# Fitting a nanobody to an SRPBCC domain-containing protein

A tryptophan on a helix is the most distinctive residue of this site, offering a broad aromatic face on a surface rich in acidic side chains. It belongs to the target, an SRPBCC domain-containing protein from Actinomycetes.

Target sequence, possibly one domain of the protein: MSSEITVDRTDPNNSVLLLRRSLPYSATLVWQTITDPEELVHWFPCRLEYEPREGGRIAFLFEGEEAEYSRVTEFNPPRVFAFDWSGEHLRWTVEPDGDRSVLYLSNTILDLEWMPRIAAGWDTSVEALEAHLAGEPFDHDPSDDEAKATHYRDVLG

Starting nanobody (VHH): QVQLQESGGGLVQAGGSLRLSCAASGRISSSYAMGWFRQAPGKEREFVAAVALIFGMIYNADSVKGRFTISRDNAKNTVSLQMNSLKPEDTAVYYCAAFRFSNATREEYNYWGQGTQVTVSS

Co-folded model of the target and the binder:
Amino acid sequence: MSSEITVDRTDPNNSVLLLRRSLPYSATLVWQTITDPEELVHWFPCRLEYEPREGGRIAFLFEGEEAEYSRVTEFNPPRVFAFDWSGEHLRWTVEPDGDRSVLYLSNTILDLEWMPRIAAGWDTSVEALEAHLAGEPFDHDPSDDEAKATHYRDVLG
Amino acid sequence: QVQLQESGGGLVQAGGSLRLSCAASGRISSSYAMGWFRQAPGKEREFVAAVALIFGMIYNADSVKGRFTISRDNAKNTVSLQMNSLKPEDTAVYYCAAFRFSNATREEYNYWGQGTQVTVSS
């Protein structure tokens, strides 16, 4: 099942990319998958180390690079995990839906020209998340990245 | 504060190959993509290819898709562009760039190299 990605342009100074994904897993499991650093390494674009509280420090770790730091803005288990990253704000939400759940992301967009690539990135990352929960290998082919970004350029406009 | 240095340009016959490299001499935020733009005489500078640390995503302009391959060595903070099946239309000055992937990036906030000439003869 694919993610639904849209853009909210209600604030003319602040576009927001919105992702919604229905998952065949409990909200408890998905919450663990988006908050536990040992789970995050399977799907998030970098390793995370953070203090799990509002105002906590968060570190973004890429192999071979110095850590980049920011702040946790919300940590409301088992529903909301939000933080700043490179001048954008990311807010992850998990909502129960019986034995299933819905995962949400909002990502403020500083550069609308690059928004389709951000959409493609989160689309792929959430695919990796679902593959991880299914116990399946994730076979990301980087040659598909531009095609996916072109798709989002066309649909998000 | 950050300086980008290109290497690997030169003259090559149509159908040939060339490999460009770009090394950064300073700290570049992980939110930056690194890549290549090119400018032919009398034309606007155009995007060629980029790779981002965030997501590990690779982007190629339609005009070079299938012929050019970008790669990044994270440990050395370098990016390379393998250019195959070169055409006379690929003749241009190629600029290495580092630009913010997810920021309100205007040209005055990007880092640029000095450029390296690629000339493809028929």

Every verdict on binding here comes from a predicted score for the interface, and the structures too are computed, not measured. Numbering runs sequentially along each chain and follows no antibody scheme.

The tryptophan is target W114, and the binder's CDR3 loop lies against it. CDR2 reaches target P45, W85 and W122, while CDR1 meets target F62, E66 and E68. Each mutant is made from the baseline, the best design so far, and compared with it. All replacements are in the binder.

## Mutant 1

The replacement is F to L at position 55 in CDR2, where the ring rests against target P45, G121 and W122. The mutant ranks worse than the baseline and is dropped. It has no reliable modelled pose, but leucine plausibly offers too little flat surface to cover the space over the target's glycine.

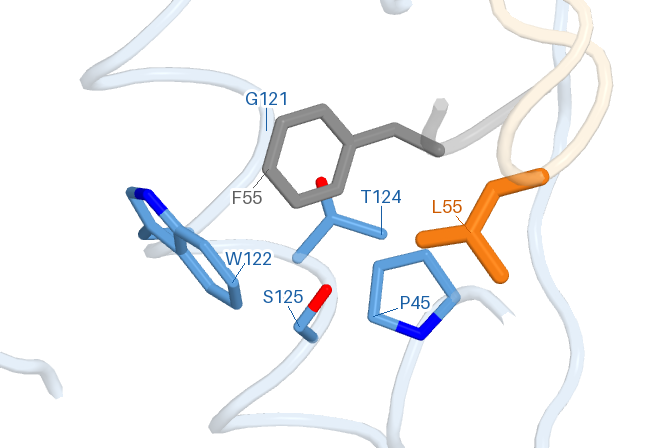
F to L at position 55 near target P45, G121 and W122, with the old side chain gray, the new one orange and target residues blue. The close-ups each come from a single predicted structure, whose polar contacts are dashed; a bond that most other predictions lack is treated as absent in the text.

## Mutant 2

L to Y at position 53 comes with S to G at position 102. In CDR2, L53 lies against target F62 and E65; in CDR3, S102 only grazes target S86, E88, L110 and D111. Predicted affinity is lower, so the baseline stays. The binder cannot be placed with confidence. Either a crowding tyrosine or a loop loosened by glycine could be responsible.

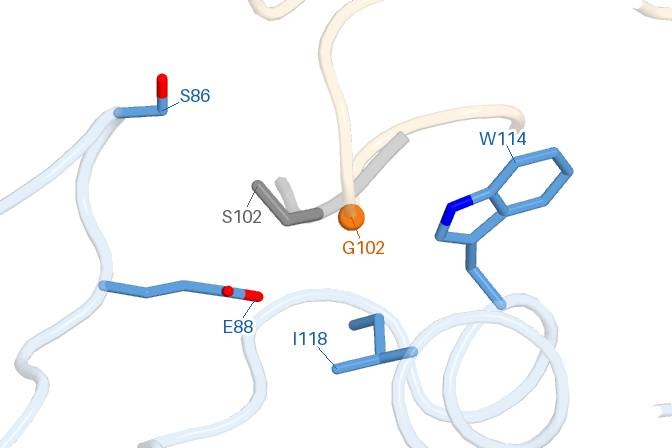
S to G at position 102, with target S86, E88, W114 and I118.

## Mutant 3

This mutant combines I to K at position 58 with R to L at position 100. In CDR2, I58 touches target P142 and hydrogen bonds through backbone to target D145, while R100 in CDR3 brushes target S86 and D111. The pair scores below the baseline and is discarded. No trustworthy pose emerges, so poorer packing against P142 is only one possible cause.

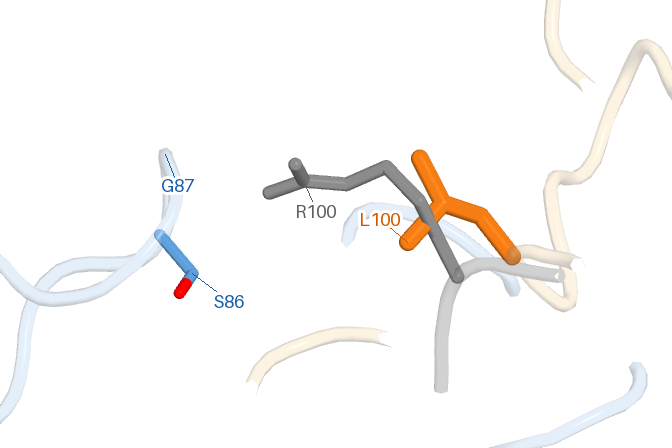
R to L at position 100, laid onto the earlier design's pose beside target S86 and G87.

## Mutant 4

I to L at position 54 alters a CDR2 residue that nestles against target P45 and W85. By the score the mutant is inferior, and isoleucine stays. The new contacts are uncertain. Since these side chains are isomers, the result suggests that the place of branching matters, either for the fit or for the loop's shape.

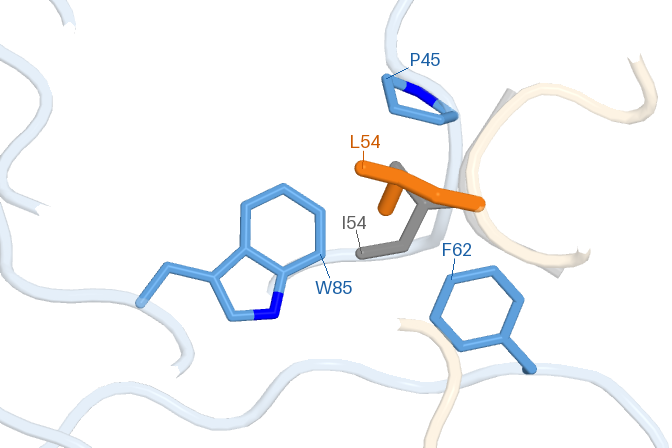
I to L at position 54, with target P45, F62 and W85.

## Mutant 5

L to P at position 53 changes the CDR2 side chain that covers target F62 and E65. This ranks worse and is set aside, with no convincing pose. Proline shortens the hydrophobic reach and restricts the backbone, and either effect might unsettle a loop that lies so close to the target.

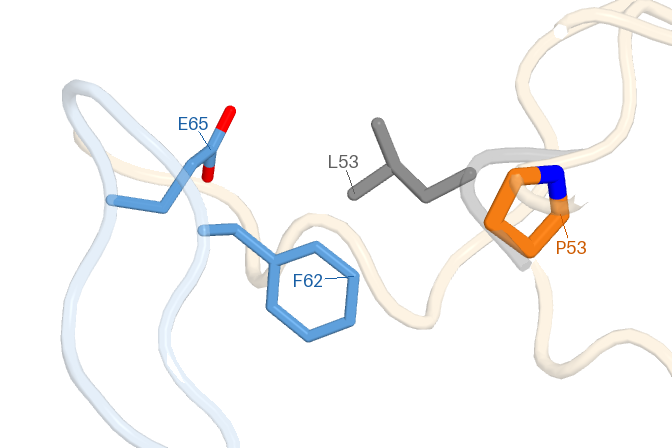
L to P at position 53, with target F62 and E65.

## Mutant 6

CDR2 receives G to P at position 56 and I to V at position 58. G56 is in marginal contact with target D145, and I58 meets target P142 and D145. The mutant scores below the baseline, which is retained. Its placement is unresolved. Glycine allows backbone angles that proline cannot adopt, so loop strain is plausible, although the shorter valine may also contribute.

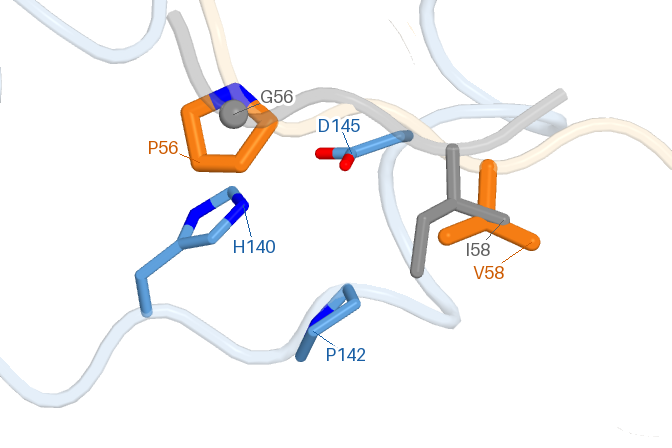
G to P at position 56 and I to V at position 58, with target H140, P142 and D145.

## Mutant 7

F to I at position 55 accompanies F to M at position 101. F55 sits on target P45, G121 and W122, and F101 in CDR3 on target W114, R117 and I118. Predicted affinity is lower, and neither replacement is kept. There is no dependable pose to inspect. Losing the ring at 55 could be explanation enough, given mutant 1, so the effect of methionine remains unknown.

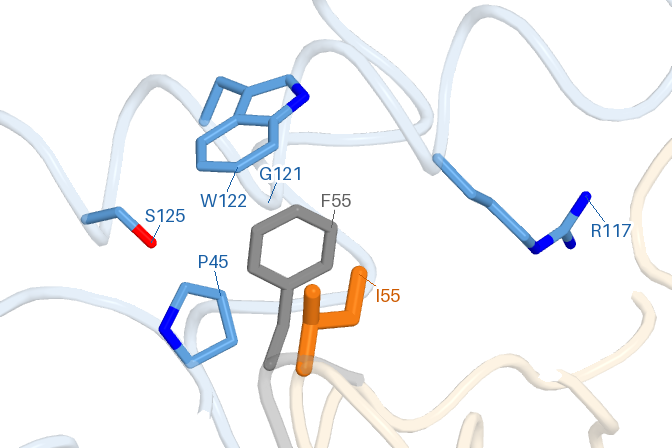
F to I at position 55, with target P45, R117, G121 and W122.

## Mutant 8

Here I to S at position 54 joins A to P at position 104. I54 contacts target P45 and W85, whereas A104 in CDR3 scarcely reaches target L110. The combination ranks worse and is dropped. The prediction settles on no clear arrangement. A small polar serine would probably cover the hydrophobic patch poorly, but its effect cannot be separated from the proline's.

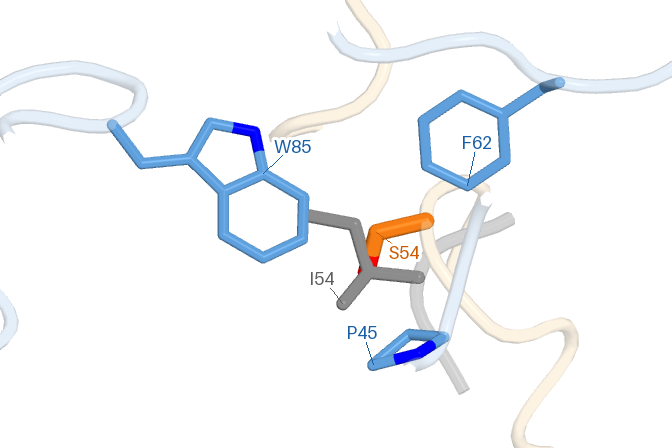
I to S at position 54, laid onto the earlier design's pose beside target P45, F62 and W85.

## Mutant 9

The replacements are I to V at position 54 and M to Y at position 57, both in CDR2. I54 leans on target P45 and W85, and M57 on target A120 and D145. The result is inferior by the score, leaving the baseline unchanged. Without a credible pose, the reasons are guesses: valine may leave a gap, or a rigid ring may not fit where flexible methionine does.

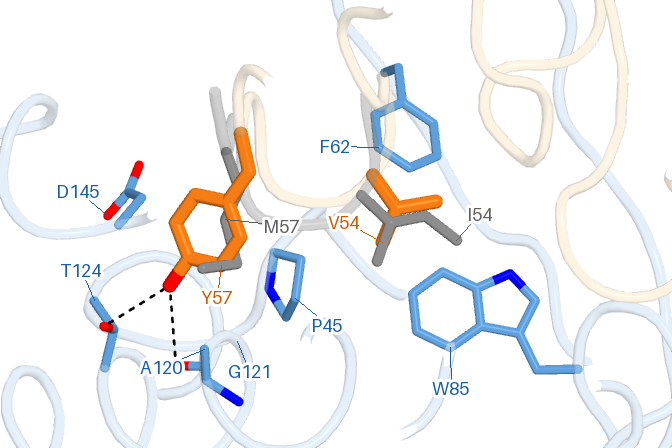
I to V at position 54 and M to Y at position 57, with target P45, W85, A120 and D145.

## Mutant 10

S to R at position 30 is paired with F to S at position 99. In CDR1, S30 touches target F62 and hydrogen bonds to target E68; in CDR3, F99 lies against target W114. The mutant scores below the baseline and is not kept. Its geometry is uncertain. Arginine complements the local charge but may be too long to replace serine's bonds, and serine at 99 would probably cover less of W114.

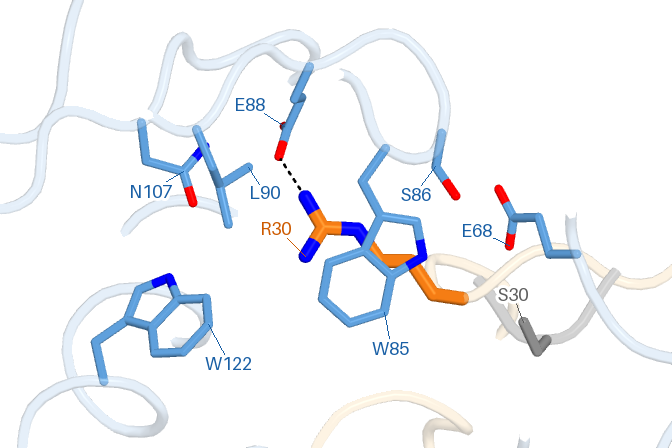
S to R at position 30, with target E68, W85, S86 and E88.

## Mutant 11

CDR3 receives T to S at position 105 and Y to D at position 109. Neither old residue has a consistent contact with the target. The mutant ranks better and becomes the baseline, carrying both replacements forward.

S105 now hydrogen bonds to target D111 through both side chain and backbone, while D109 finds no stable partner. In CDR1, S30 gains hydrogen bonds to target E65 and loses its backbone bond to target E68, S31 meets target F62, and R27 leaves target E66. Anchoring on D111 is a likely benefit, though an indirect effect of D109 cannot be excluded.

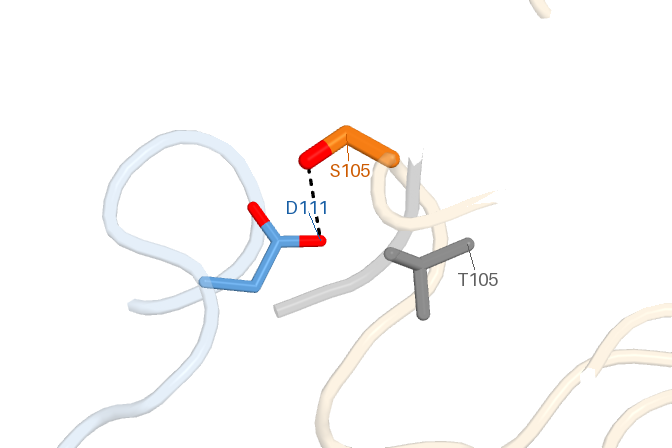
T to S at position 105, with target D111.

## Mutant 12

I to K at position 58 now appears alone. In this baseline, I58 has a backbone hydrogen bond to target D145. Predicted affinity is lower, so isoleucine remains. As in mutant 3, the pose is unreliable. The branched isoleucine may help hold the backbone in position, a role that a positive charge near D145 would not replace.

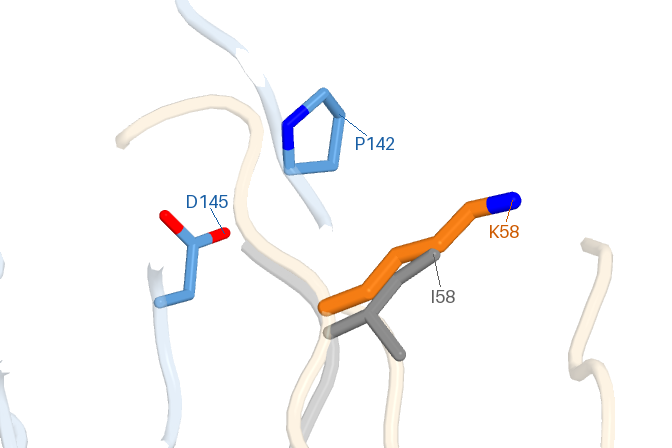
I to K at position 58, with target P142 and D145.

## Mutant 13

Y to I at position 59 changes a CDR2 residue now resting on target W114 and R117. The mutant scores above the baseline and takes its place. I59 keeps the same partners. Nearby, binder L53 regains target F62 and E65, and binder M57 reaches target R117, while the S30 bonds to E65 and the S31 contact with F62 disappear. The smaller hydrophobic side chain may let CDR2 settle more snugly.

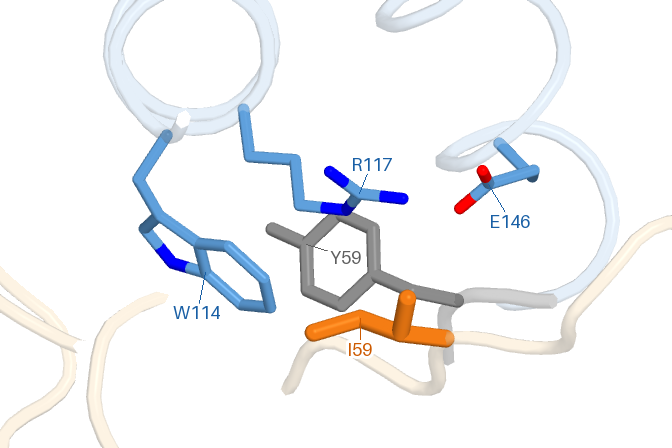
Y to I at position 59, with target W114, R117 and E146.

## Mutant 14

S to A at position 102 comes with A to P at position 104, both in CDR3. S102 currently hydrogen bonds to the backbone of target S86 and touches target E88. A104 has a backbone hydrogen bond to target D111 and touches target W114. The pair is superior by the score, and both enter the baseline.

A102 stays against E88, and P104 rests on D111 and W114, although the hydrogen bonds at these positions are gone. Proline may stiffen the loop in a useful shape, but neither replacement is tested alone. The same proline appears in mutant 8, a reminder that a pair's result need not apply to each member.

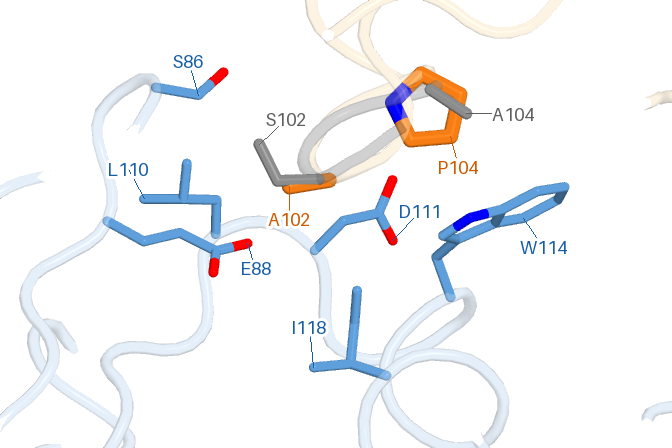
S to A at position 102 and A to P at position 104, with target S86, E88, D111 and W114.

## Mutant 15

This mutant has S to K at position 29 and F to W at position 101. S29 in CDR1 hydrogen bonds to target E68. F101 contacts target I118 and has a backbone hydrogen bond to target W114. The mutant ranks far worse and is discarded.

K29 touches E68 without the hydrogen bond. W101 keeps the backbone bond but lies on target W114 and R117 in place of I118. Binder S31 loses its bond to target S86, while framework R72 gains a salt bridge to target E65. Either larger side chain may be too bulky for the contact its predecessor makes.

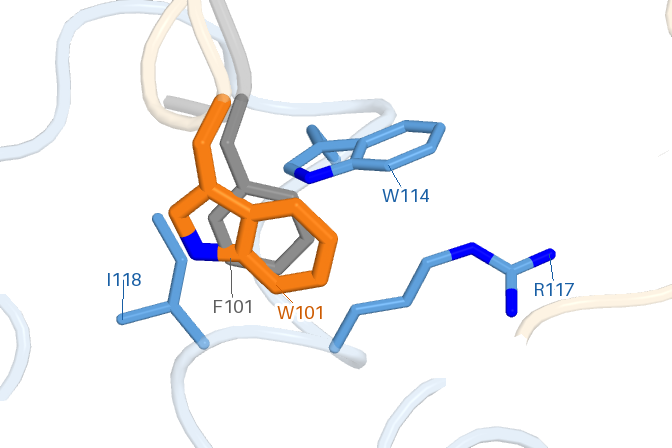
F to W at position 101, with target W114, R117 and I118.

## Mutant 16

S to Y at position 31 is combined with I to E at position 59. S31 in CDR1 hydrogen bonds to target S86, and I59 lies on target W114 and R117. Predicted affinity is much lower, and the baseline holds.

The binder shifts. Y31 meets target W85, S86 and E88, hydrogen bonding to the last, and E59 forms a salt bridge with R117. However, both position 59 and framework F47 lose W114, and binder M57 leaves target D145. The new contacts apparently do not repay the disturbed packing around the tryptophan.

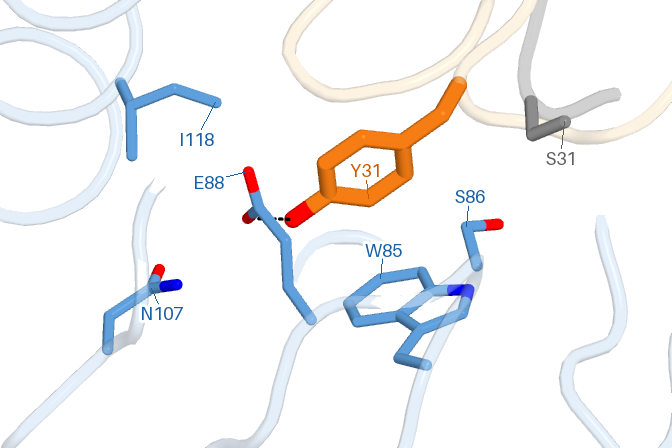
S to Y at position 31, with target W85, S86 and E88.

## Mutant 17

L to Y at position 53 returns, this time with R to S at position 100. L53 sits against target F62 and E65, and R100 just skims target S86. The mutant scores below the baseline and is dropped. Y53 keeps leucine's partners and adds a hydrogen bond to E65, but binder S31 loses target S86 and binder F47 loses target W114. Those losses may outweigh the new bond, and either replacement could cause them.

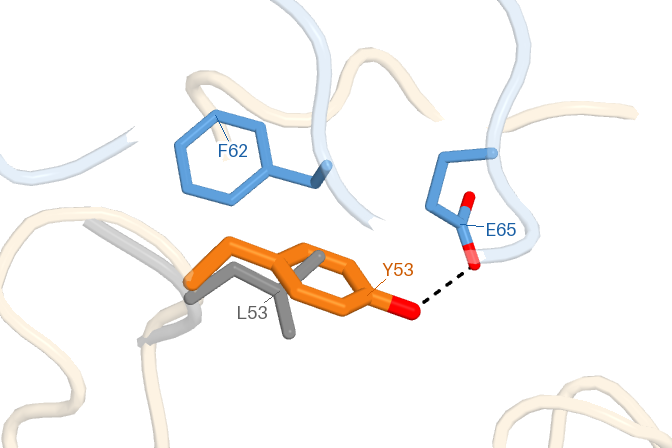
L to Y at position 53, with target F62 and E65.

## Mutant 18

R to E at position 27 accompanies F to R at position 99. In this baseline, R27 in CDR1 forms salt bridges with target E65 and E66, and F99 rests on target W114. By the score the mutant is far inferior, and it is not kept.

Neither new residue holds a lasting contact. The binder moves, bringing its A50, A52 and M57 onto W114 as F47 leaves, and its S29 loses target E68. Charge repulsion at the acidic loop and loss of aromatic packing are both plausible causes.

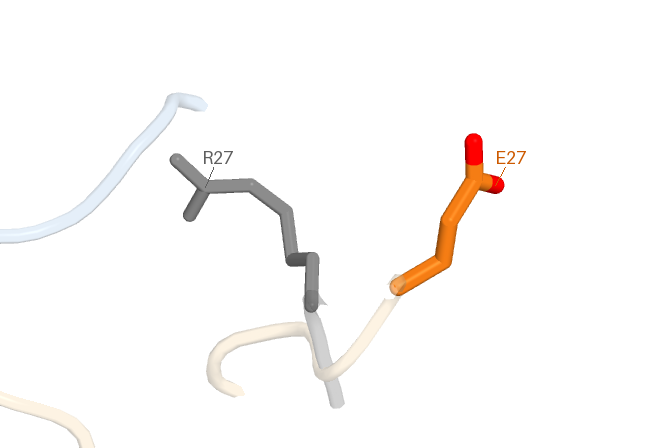
R to E at position 27, with the old binder laid onto the new pose and no target residue close enough to draw.

## What this target wants from a binder

The best design is mutant 14, which ranks far better than the start, although its predicted interface is only moderately confident. It carries Y to I at position 59, S to A at position 102, A to P at position 104, T to S at position 105 and Y to D at position 109.

Final sequence: QVQLQESGGGLVQAGGSLRLSCAASGRISSSYAMGWFRQAPGKEREFVAAVALIFGMIINADSVKGRFTISRDNAKNTVSLQMNSLKPEDTAVYYCAAFRFANPSREEDNYWGQGTQVTVSS

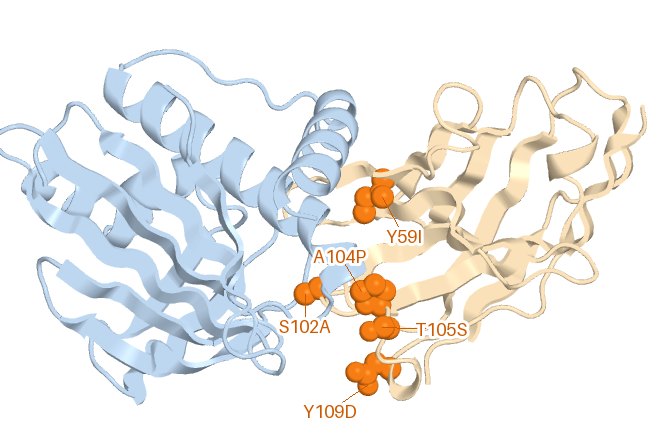
The whole final complex, with the target pale blue, the binder pale orange and side chains that differ from the start as orange spheres.

The predictions favor a hydrophobic surround for target W114, supplied by binder F47, I59, F99 and P104, with F101 against target I118. In CDR2 they favor phenylalanine at 55 for target P45, G121 and W122, isoleucine at 54 for target W85, leucine at 53 for target F62 and E65, and isoleucine over lysine at 58.

The favored polar contacts come largely from small side chains: serine at 105 for target D111, and serines at 29 to 31 for target E68 and S86. Arginine at 27 complements target E65 and E66. These preferences, like the others in CDR3, rest on paired replacements and are less certain.

The predictions argue against reshaping the hydrophobic residues at 53 to 55, enlarging the CDR1 serines, or putting charges at 59 and 99. They favor keeping the close fit around the target's tryptophans, even where giving it up would bring a new hydrogen bond or salt bridge.